# A two-helix minibinder against a Ureaplasma thioredoxin

The starting design was an 89-residue minibinder that laid two helices across a thioredoxin family protein from Ureaplasma. All structures and effects on binding described here came from computation, not experiment.

Target sequence: MLKMLSKEDNLDALLATSQEKPLLLVFSATWCPPCRMLAKEIERLDDEMHGDEYNIVKVDVDQFNSLASQYGVSSIPSSFFIKNKEIVENKVGFMDINTLLVKLNKLK

Starting binder: NRRIRETRQLIRQLRDNYPETLVIREVTVREIREAKRLRRRNHGERGEEISERIETLEGRLRYAPGNLPVYVRQIRELQRLLRALLAAQ

This is the structural model for those sequences.
């Protein structure tokens, strides 16, 4: 599943899905060029994996500024790899699809 | 080789994106300065609106990716991948 976080979403419920399959939480913005590059790699990942093996939630920092601060985000794109509701790793900057796959597969 | 070609394209895209990132930071800094000047001349509801805009702009500056060492590191990671792909041919 690949989605953009909306104000109607329950983030705790989305985090809880990380008990069943890896969750990738990505802080980004539309004005951010490397964020747009990462978004394309994530779309390729979702298409190639059929969206069933991983959950990916994108967060727009302009809409969720306080949430970005809570996660300690100081630069975007910033990605958090989550399993069992715990952050296993975070990566600042662009990642290509193969790097994304390697990191997500380690959490299965 | 498709994977080699794609990796080269990603490296080029990162290099091309860095100047835009610097422009975004510079534009944001200028907008903050202008908004702060405007804030001093405006009060009440209008002043509060300007203050909210300033907070948004300062948040963007905090998160804007303008750090050259981060770009260089990411490019170097992709260059290492490219070398490994070429060696595996």
């Amino acid at each position: 599943m690949l989605k953009m976080l909306s104000k109607e979403d329950n983030l705790d419920a989305l985090l809880a899905t990380s008990q069943e399959k890896p969750l990738l939480l990505v802080f980004s913005a539309t004005w951010c060029p490397p964020c747009r590059m990462l978004a394309k790699e994530i779309e390729r990942l979702d298409d190639e994996m059929h969206g069933d093996e991983y959950n990916i939630v994108k967060v727009d920092v302009d809409q969720f500024n306080s949430l970005a601060s809570q996660y300690g985000v100081s630069s975007i794109p910033s990605s958090f790899f989550i399993k069992n509701k715990e952050i296993v790793e975070n990566k600042v900057g662009f990642m290509d699809i193969n790097t994304l796959l390697v990191k997500l597969n380690k959490l299965k | 080789n498709r994977r080699i070609r794609e990796t080269r394209q990603l490296i080029r895209q990162l290099r091309d994106n860095y100047p835009e990132t610097l422009v975004i930071r510079e534009v944001t800094v200028r907008e903050i300065r202008e908004a702060k000047r405007l804030r001093r001349r405006n009060h009440g509801e209008r002043g509060e609106e300007i203050s909210e805009r300033i907070e948004t702009l300062e948040g963007r500056l905090r998160y804007a990716p303008g750090n050259l060492p981060v770009y260089v590191r990411q490019i170097r990671e992709l260059q290492r991948l490219l070398r490994a792909l070429l060696a595996a041919q």

On the binder's first helix, Leu10, Gln13 and Leu14 covered the target's Met37 and Phe94, while Asn17, Glu20 and Ile24 gathered around its Pro33. On the second, Arg60 lay against the target's Trp31, Tyr63 sat between its Val61 and Ile76, and Gln74 met its Gly93 and Phe94. Salt bridges joined the binder's Glu6, Glu20, Arg60 and Glu77 to the target's Arg44, Arg36, Asp62 and Lys91, respectively.

Every mutation was in the binder. Each mutant was made from, and compared with, the current lead, the best design up to that point.

## Around the target's Trp31 and prolines

Arg60Asn was predicted to be highly deleterious, and the mutant could not be placed reliably on the target. Arginine had rested against the target's Trp31 while forming a salt bridge with Asp62. Short, neutral asparagine probably could not do both jobs.

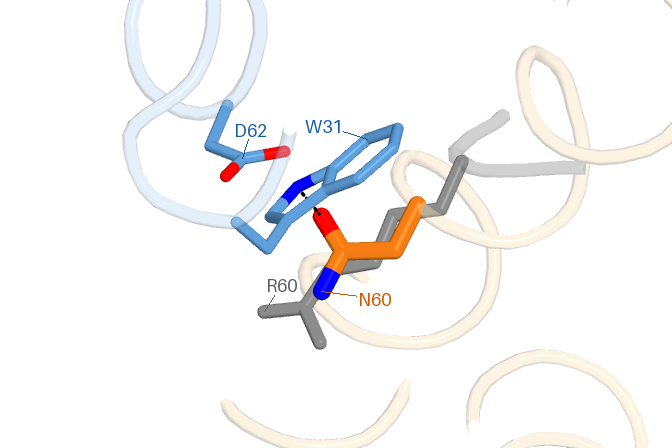
Arg60Asn beside the target's Trp31 and Asp62, with the old side chain gray, the new one orange and target residues blue. In every panel, a dashed line is a polar contact in that particular model; the text follows the consensus of the predictions, so the two can differ.

Gln13Ala + Arg60Tyr also ranked far worse, with no dependable binding geometry. Alanine shortened a side chain that had touched the target's Met37. Tyrosine might stack on its Trp31 but has no positive charge for Asp62, although the pairing left the blame unassigned.

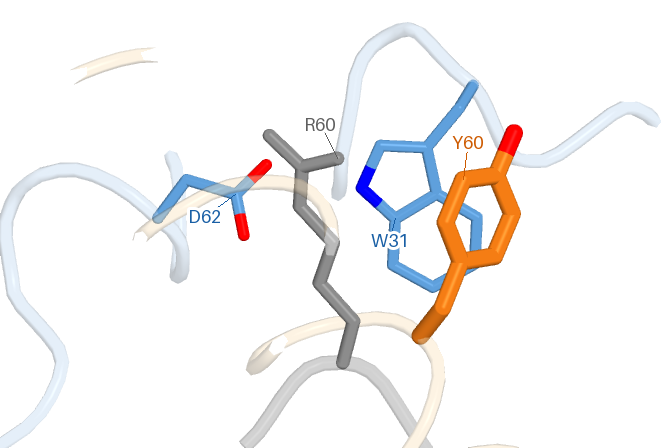
Arg60Tyr with the target's Trp31 and Asp62.

Glu20Asn + Tyr71Trp was expected to reduce affinity. The first mutation removed the charge that paired with the target's Arg36, and the second enlarged a ring lying against its Pro34. Either lost attraction or crowding was plausible, but the modelled complex was too uncertain to tell.

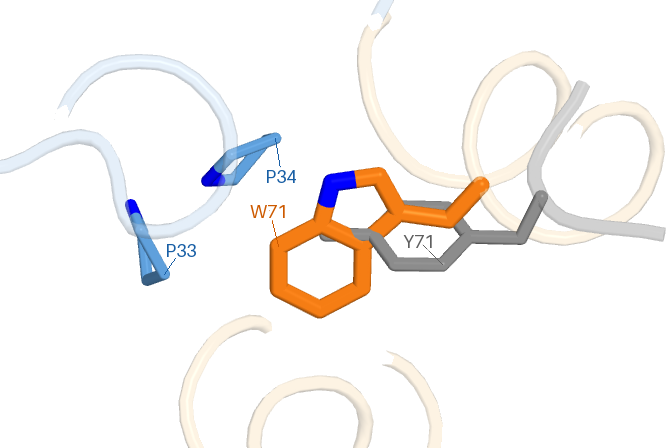
Tyr71Trp near the target's Pro33 and Pro34.

## The surface between the target's Val61 and Ile76

Gly59Ala was predicted to be beneficial and became the current lead. Glycine had made no consistent contact, and alanine only grazed the target's Asn65. Because alanine favors helices much more than glycine does, the gain may have come from steadying the segment carrying the binder's Arg60 and Tyr63.

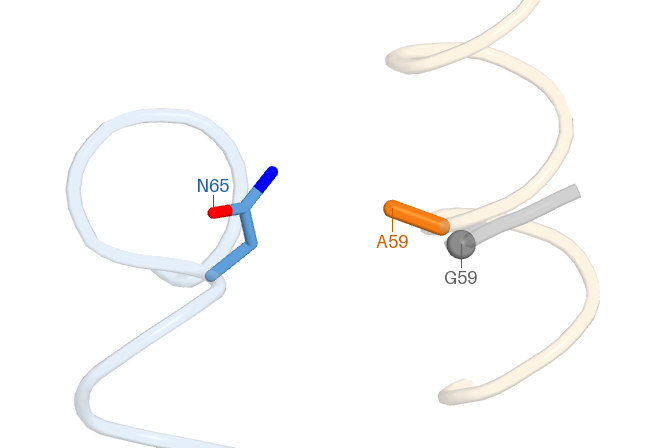
Gly59Ala next to the target's Asn65.

Leu10Phe + Tyr63Arg + Leu81Phe ranked far worse and left the binder's placement unresolved. The binder's Tyr63 had nestled among the target's Val61, Ala68, Val73 and Ile76, a nonpolar setting likely to suit arginine poorly. The new phenylalanines also added bulk near the target's Phe94 and Asp96, so the cause was not isolated.

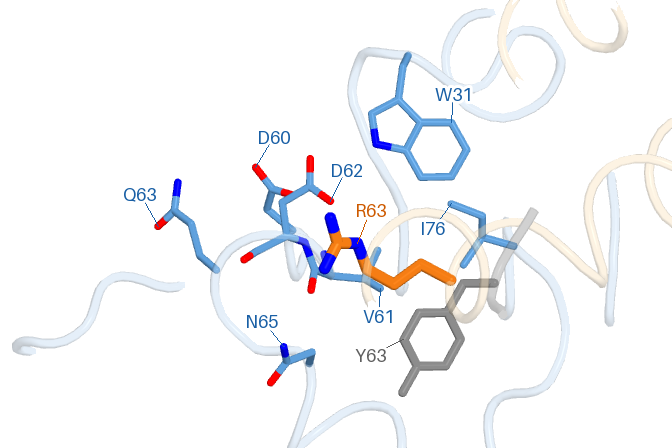
Tyr63Arg, with the mutant superimposed on the earlier design's pose, among target residues including Trp31, Val61, Asp62 and Ile76.

Asn17Phe + Ser51Asp + Tyr63Phe was predicted to be harmful, and no trustworthy arrangement emerged. Position 17 acquired a large ring beside the target's Pro33, whereas position 51 had been out of regular contact. Position 63 kept its ring but lost the hydroxyl that could hydrogen-bond to the backbone of the target's Asn65 and Ser69. Their separate effects could not be read from this mutant.

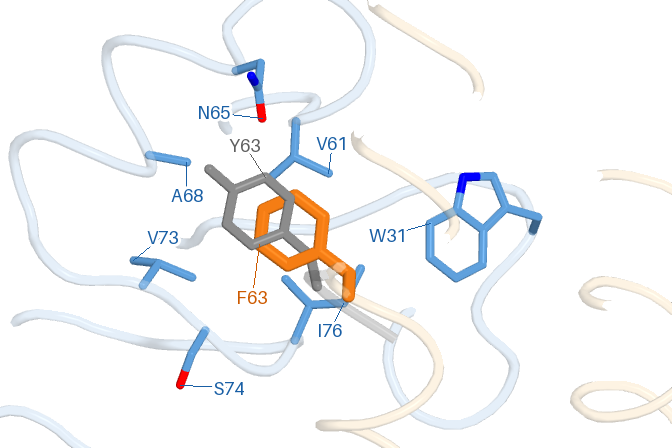
Tyr63Phe amid target residues including Val61, Ala68, Val73 and Ile76.

## Charges along the rim

Arg3Lys + Glu20Ala was expected to lower affinity. Lysine kept arginine's charge and its glancing contact with the target's Asn98. Alanine, however, gave up the salt bridge to the target's Arg36 and most of the contact with Pro33, making position 20 the likelier source of the loss.

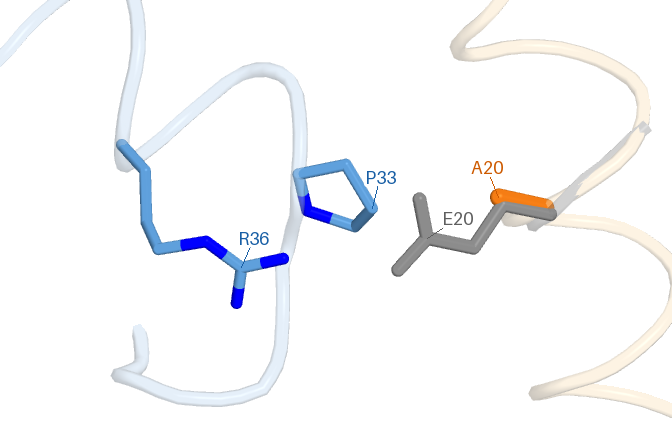
Glu20Ala beside the target's Pro33 and Arg36.

Arg2Ile + Glu77Asp ranked worse. Isoleucine removed a positive charge near the target's Arg44, which might have relieved repulsion. Aspartate, though, lost glutamate's salt bridge to the target's Lys91. Being one methylene shorter, it apparently could not reach, despite having the same charge.

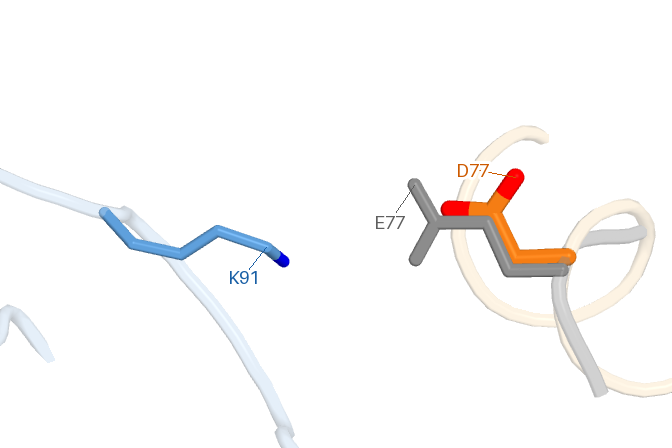
Glu77Asp and the target's Lys91.

## The target's Lys91–Phe94 stretch and its Ser74

Arg73Ile + Gln74Tyr was predicted to be strongly deleterious, with no credible docked structure. The binder's Arg73, although close to the like-charged Lys91 of the target, had hydrogen-bonded to the backbone of its Val92. The binder's Gln74 had done likewise with Phe94. Isoleucine's side chain cannot form such bonds, and tyrosine's shape may have fitted poorly against this exposed backbone.

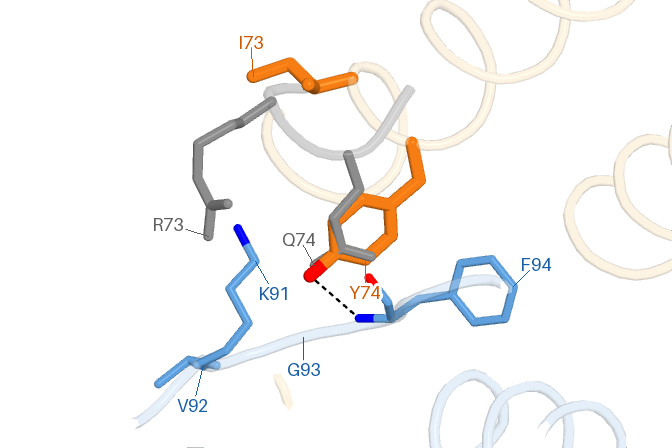
Arg73Ile and Gln74Tyr along the target's Lys91, Val92, Gly93 and Phe94.

Arg25Met + Arg62Pro was predicted to be harmful, and its position on the target was uncertain. The old contacts explained little: the binder's Arg25 had no persistent partner, and its Arg62 merely brushed the target's Ser74. Proline lacks a backbone amide hydrogen and may have distorted the second helix.

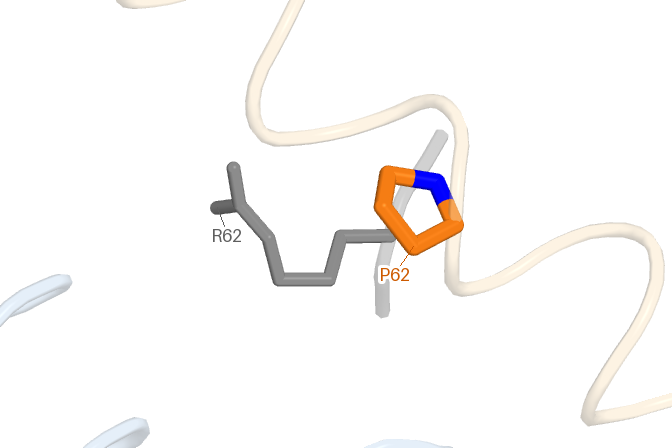
Arg62Pro, with no target residue close enough to be drawn.

Gln13Ile + Gln74Met was expected to reduce affinity sharply and yielded no reliable model of the complex. Methionine approximates glutamine's length but cannot replace its hydrogen bond to the backbone of the target's Phe94. Branched isoleucine may also have sat badly against the target's Met37.

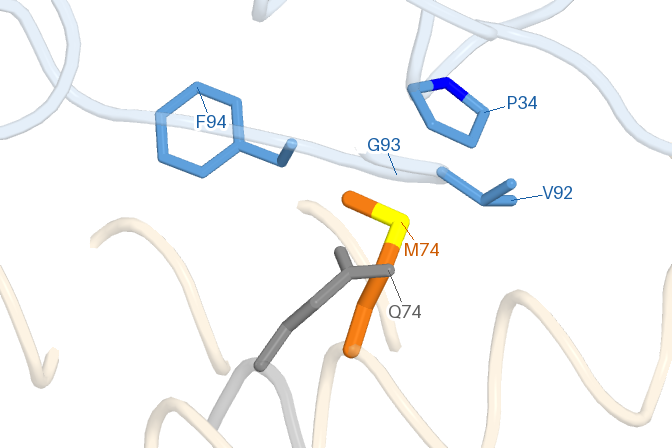
Gln74Met near the target's Pro34, Val92, Gly93 and Phe94.

## The binder's second helix opposite Trp31 and Ile76 of the target

Arg3Ile + Arg60Ile ranked far worse, again without a settled placement. The binder's Arg3 had only skimmed the target's Asn98, so suspicion fell on position 60. Like asparagine and tyrosine before it, isoleucine offered no charge for the target's Asp62, suggesting that nonpolar surface for Trp31 was not enough.

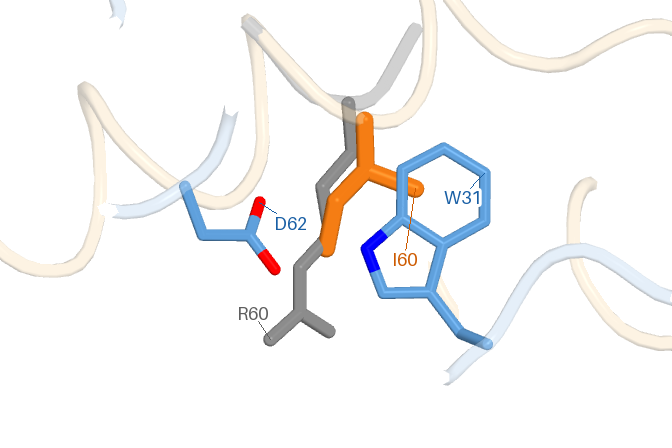
Arg60Ile facing the target's Trp31 and Asp62.

Gln9Glu + Tyr63Phe + Asn67Asp was predicted to be helpful, and all three mutations entered the current lead. Phenylalanine lost the hydroxyl's hydrogen bonds but stayed against the target's Val61, Ala68, Val73 and Ile76 and kept a backbone-to-backbone bond with Ile76. Neither new acid made a lasting contact, so the source of the gain was unclear. The hydroxyl was evidently dispensable here, hinting that the earlier Tyr63Phe mutant had suffered from its other mutations.

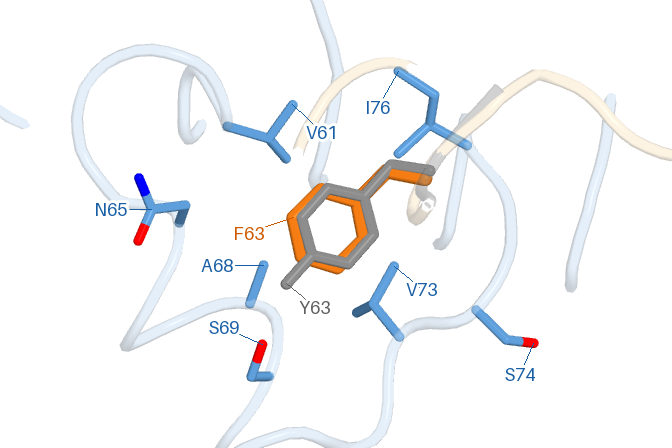
Tyr63Phe with target residues including Val61, Asn65, Ala68, Ser69, Val73 and Ile76.

Ala64Ser + Leu78Val was predicted to be very harmful, leaving the binding mode in doubt. In the current lead, the backbone of the binder's Ala64 hydrogen-bonded to the target's Ser75, and its Leu78 lightly touched the target's Phe94. Both replacements favor helices less than the originals and may have loosened this one.

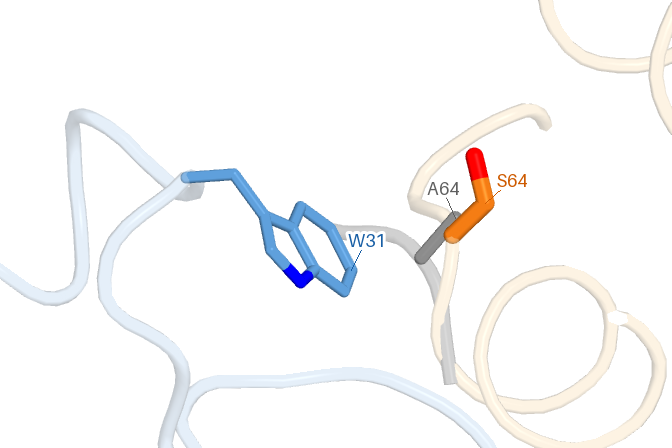
Ala64Ser near the target's Trp31.

Ala64Tyr + Gln74Ile likewise ranked far worse and could not be docked convincingly. Tyrosine put a large ring close to the target's Trp31 and Cys32, where there may have been little room. Isoleucine could not reproduce glutamine's hydrogen bond to the target's Phe94. Both were plausible liabilities.

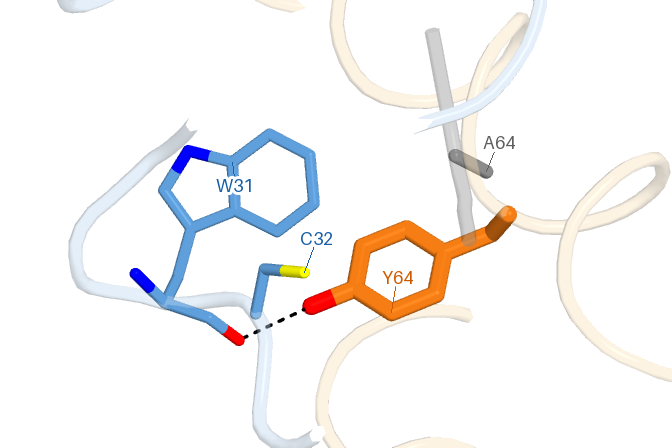
Ala64Tyr beside the target's Trp31 and Cys32.

## The target's Cys32–Met37 segment

Gln13Lys + Tyr71Leu was expected to enhance affinity and became the current lead. Lysine preserved the contact with the target's Met37, perhaps because it is long and unbranched, like glutamine. Leucine did not maintain tyrosine's contact with the target's Pro34, but the binder's Thr21 now reached that proline. Elsewhere, the binder's Leu78 met the target's Asp96, and its Arg2 no longer lay near the target's Arg44. The gain may have reflected this resettling rather than either side chain alone.

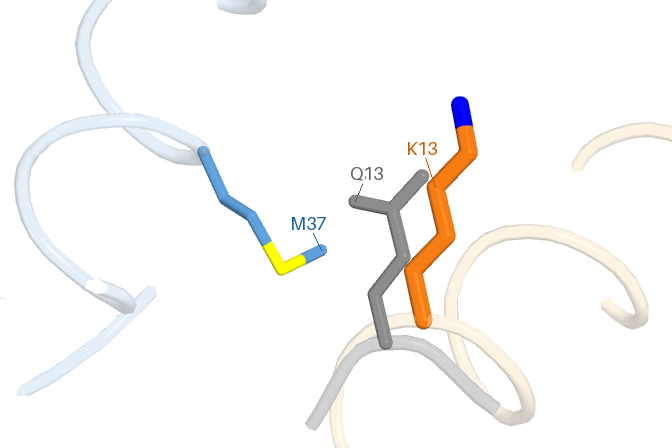
Gln13Lys against the target's Met37.

Pro65Leu + Leu81Val ranked far better and was adopted as the current lead. Neither new side chain held a regular contact, although proline had lain against the target's Cys32 and Ile76 and leucine had grazed its Asp96. Instead, the interface shifted: the binder's Asn17, Thr56 and Phe63 gained contacts with the target's Pro34, Asp62 and Trp31, respectively. The binder's Glu6 lost its salt bridge to the target's Arg44, its Thr21 left Pro34, and its Phe63 left Asn65. Removing a helical proline may have allowed a better fit, but that mutation was not tested alone.

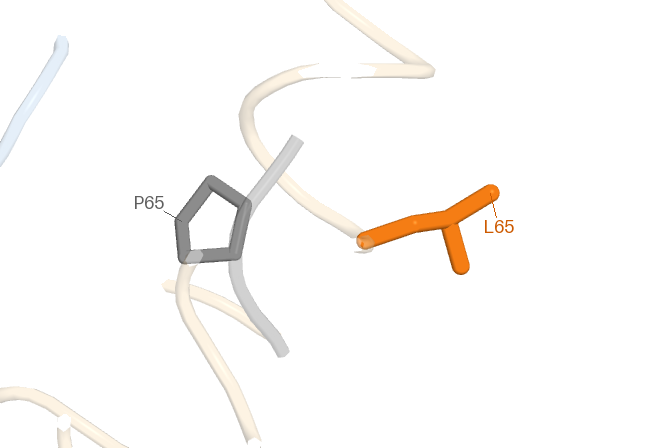
Pro65Leu, with the preceding binder superimposed on the mutant's pose and no target residue close enough to be drawn.

## The resulting interface

That mutant was the best overall, ranking far better than the start with a confidently predicted interface. It carried Gln9Glu + Gln13Lys + Gly59Ala + Tyr63Phe + Pro65Leu + Asn67Asp + Tyr71Leu + Leu81Val.

Final binder: NRRIRETRELIRKLRDNYPETLVIREVTVREIREAKRLRRRNHGERGEEISERIETLEARLRFALGDLPVLVRQIRELQRVLRALLAAQ

In this model, the binder's Asp67 lay against the target's Ser75 and Ile76 and hydrogen-bonded to the Ile76 backbone. The binder's Leu71 now touched the target's Pro34, and its Val70 met the target's Val92.

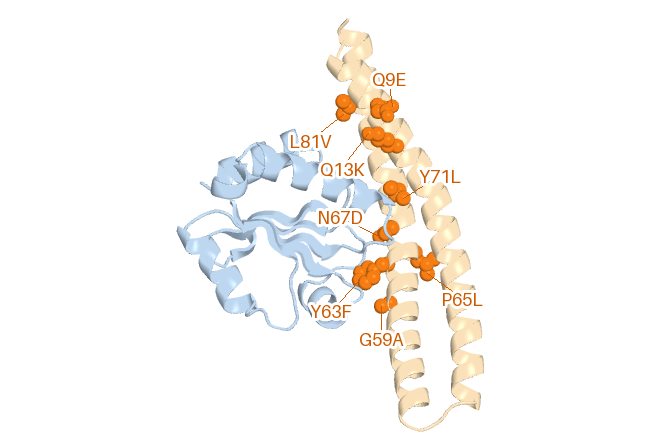
The whole final complex, with the target pale blue, the binder pale orange and side chains that differ from the start as orange spheres.

## What this target wanted from a binder

The predictions favored nonpolar coverage anchored by a few well-placed polar groups. The clearest case was arginine at binder position 60, spanning the target's Trp31 and Asp62. Evidence from combined mutations also favored an aromatic ring at 63 for the target's Val61, Val73 and Ile76, glutamate at 20 for its Arg36, and glutamine at 74 for its Phe94 backbone. Lysine or glutamine at 13 suited the target's Met37, while the binder's Leu10, Leu14, Asn17 and Ile24 completed the cover over the target's Phe94, Met37, prolines and Trp31.

Within the second helix, the predictions favored alanine over glycine at 59, retention of alanine at 64 and, less separably, leucine over proline at 65. They disfavored mutants that neutralized position 20 or 60, put a charge at 63, replaced the amide at 74 or introduced proline at 62. Shortening the acid at 77 also accompanied a predicted loss, although its salt bridge was not a feature of the final interface.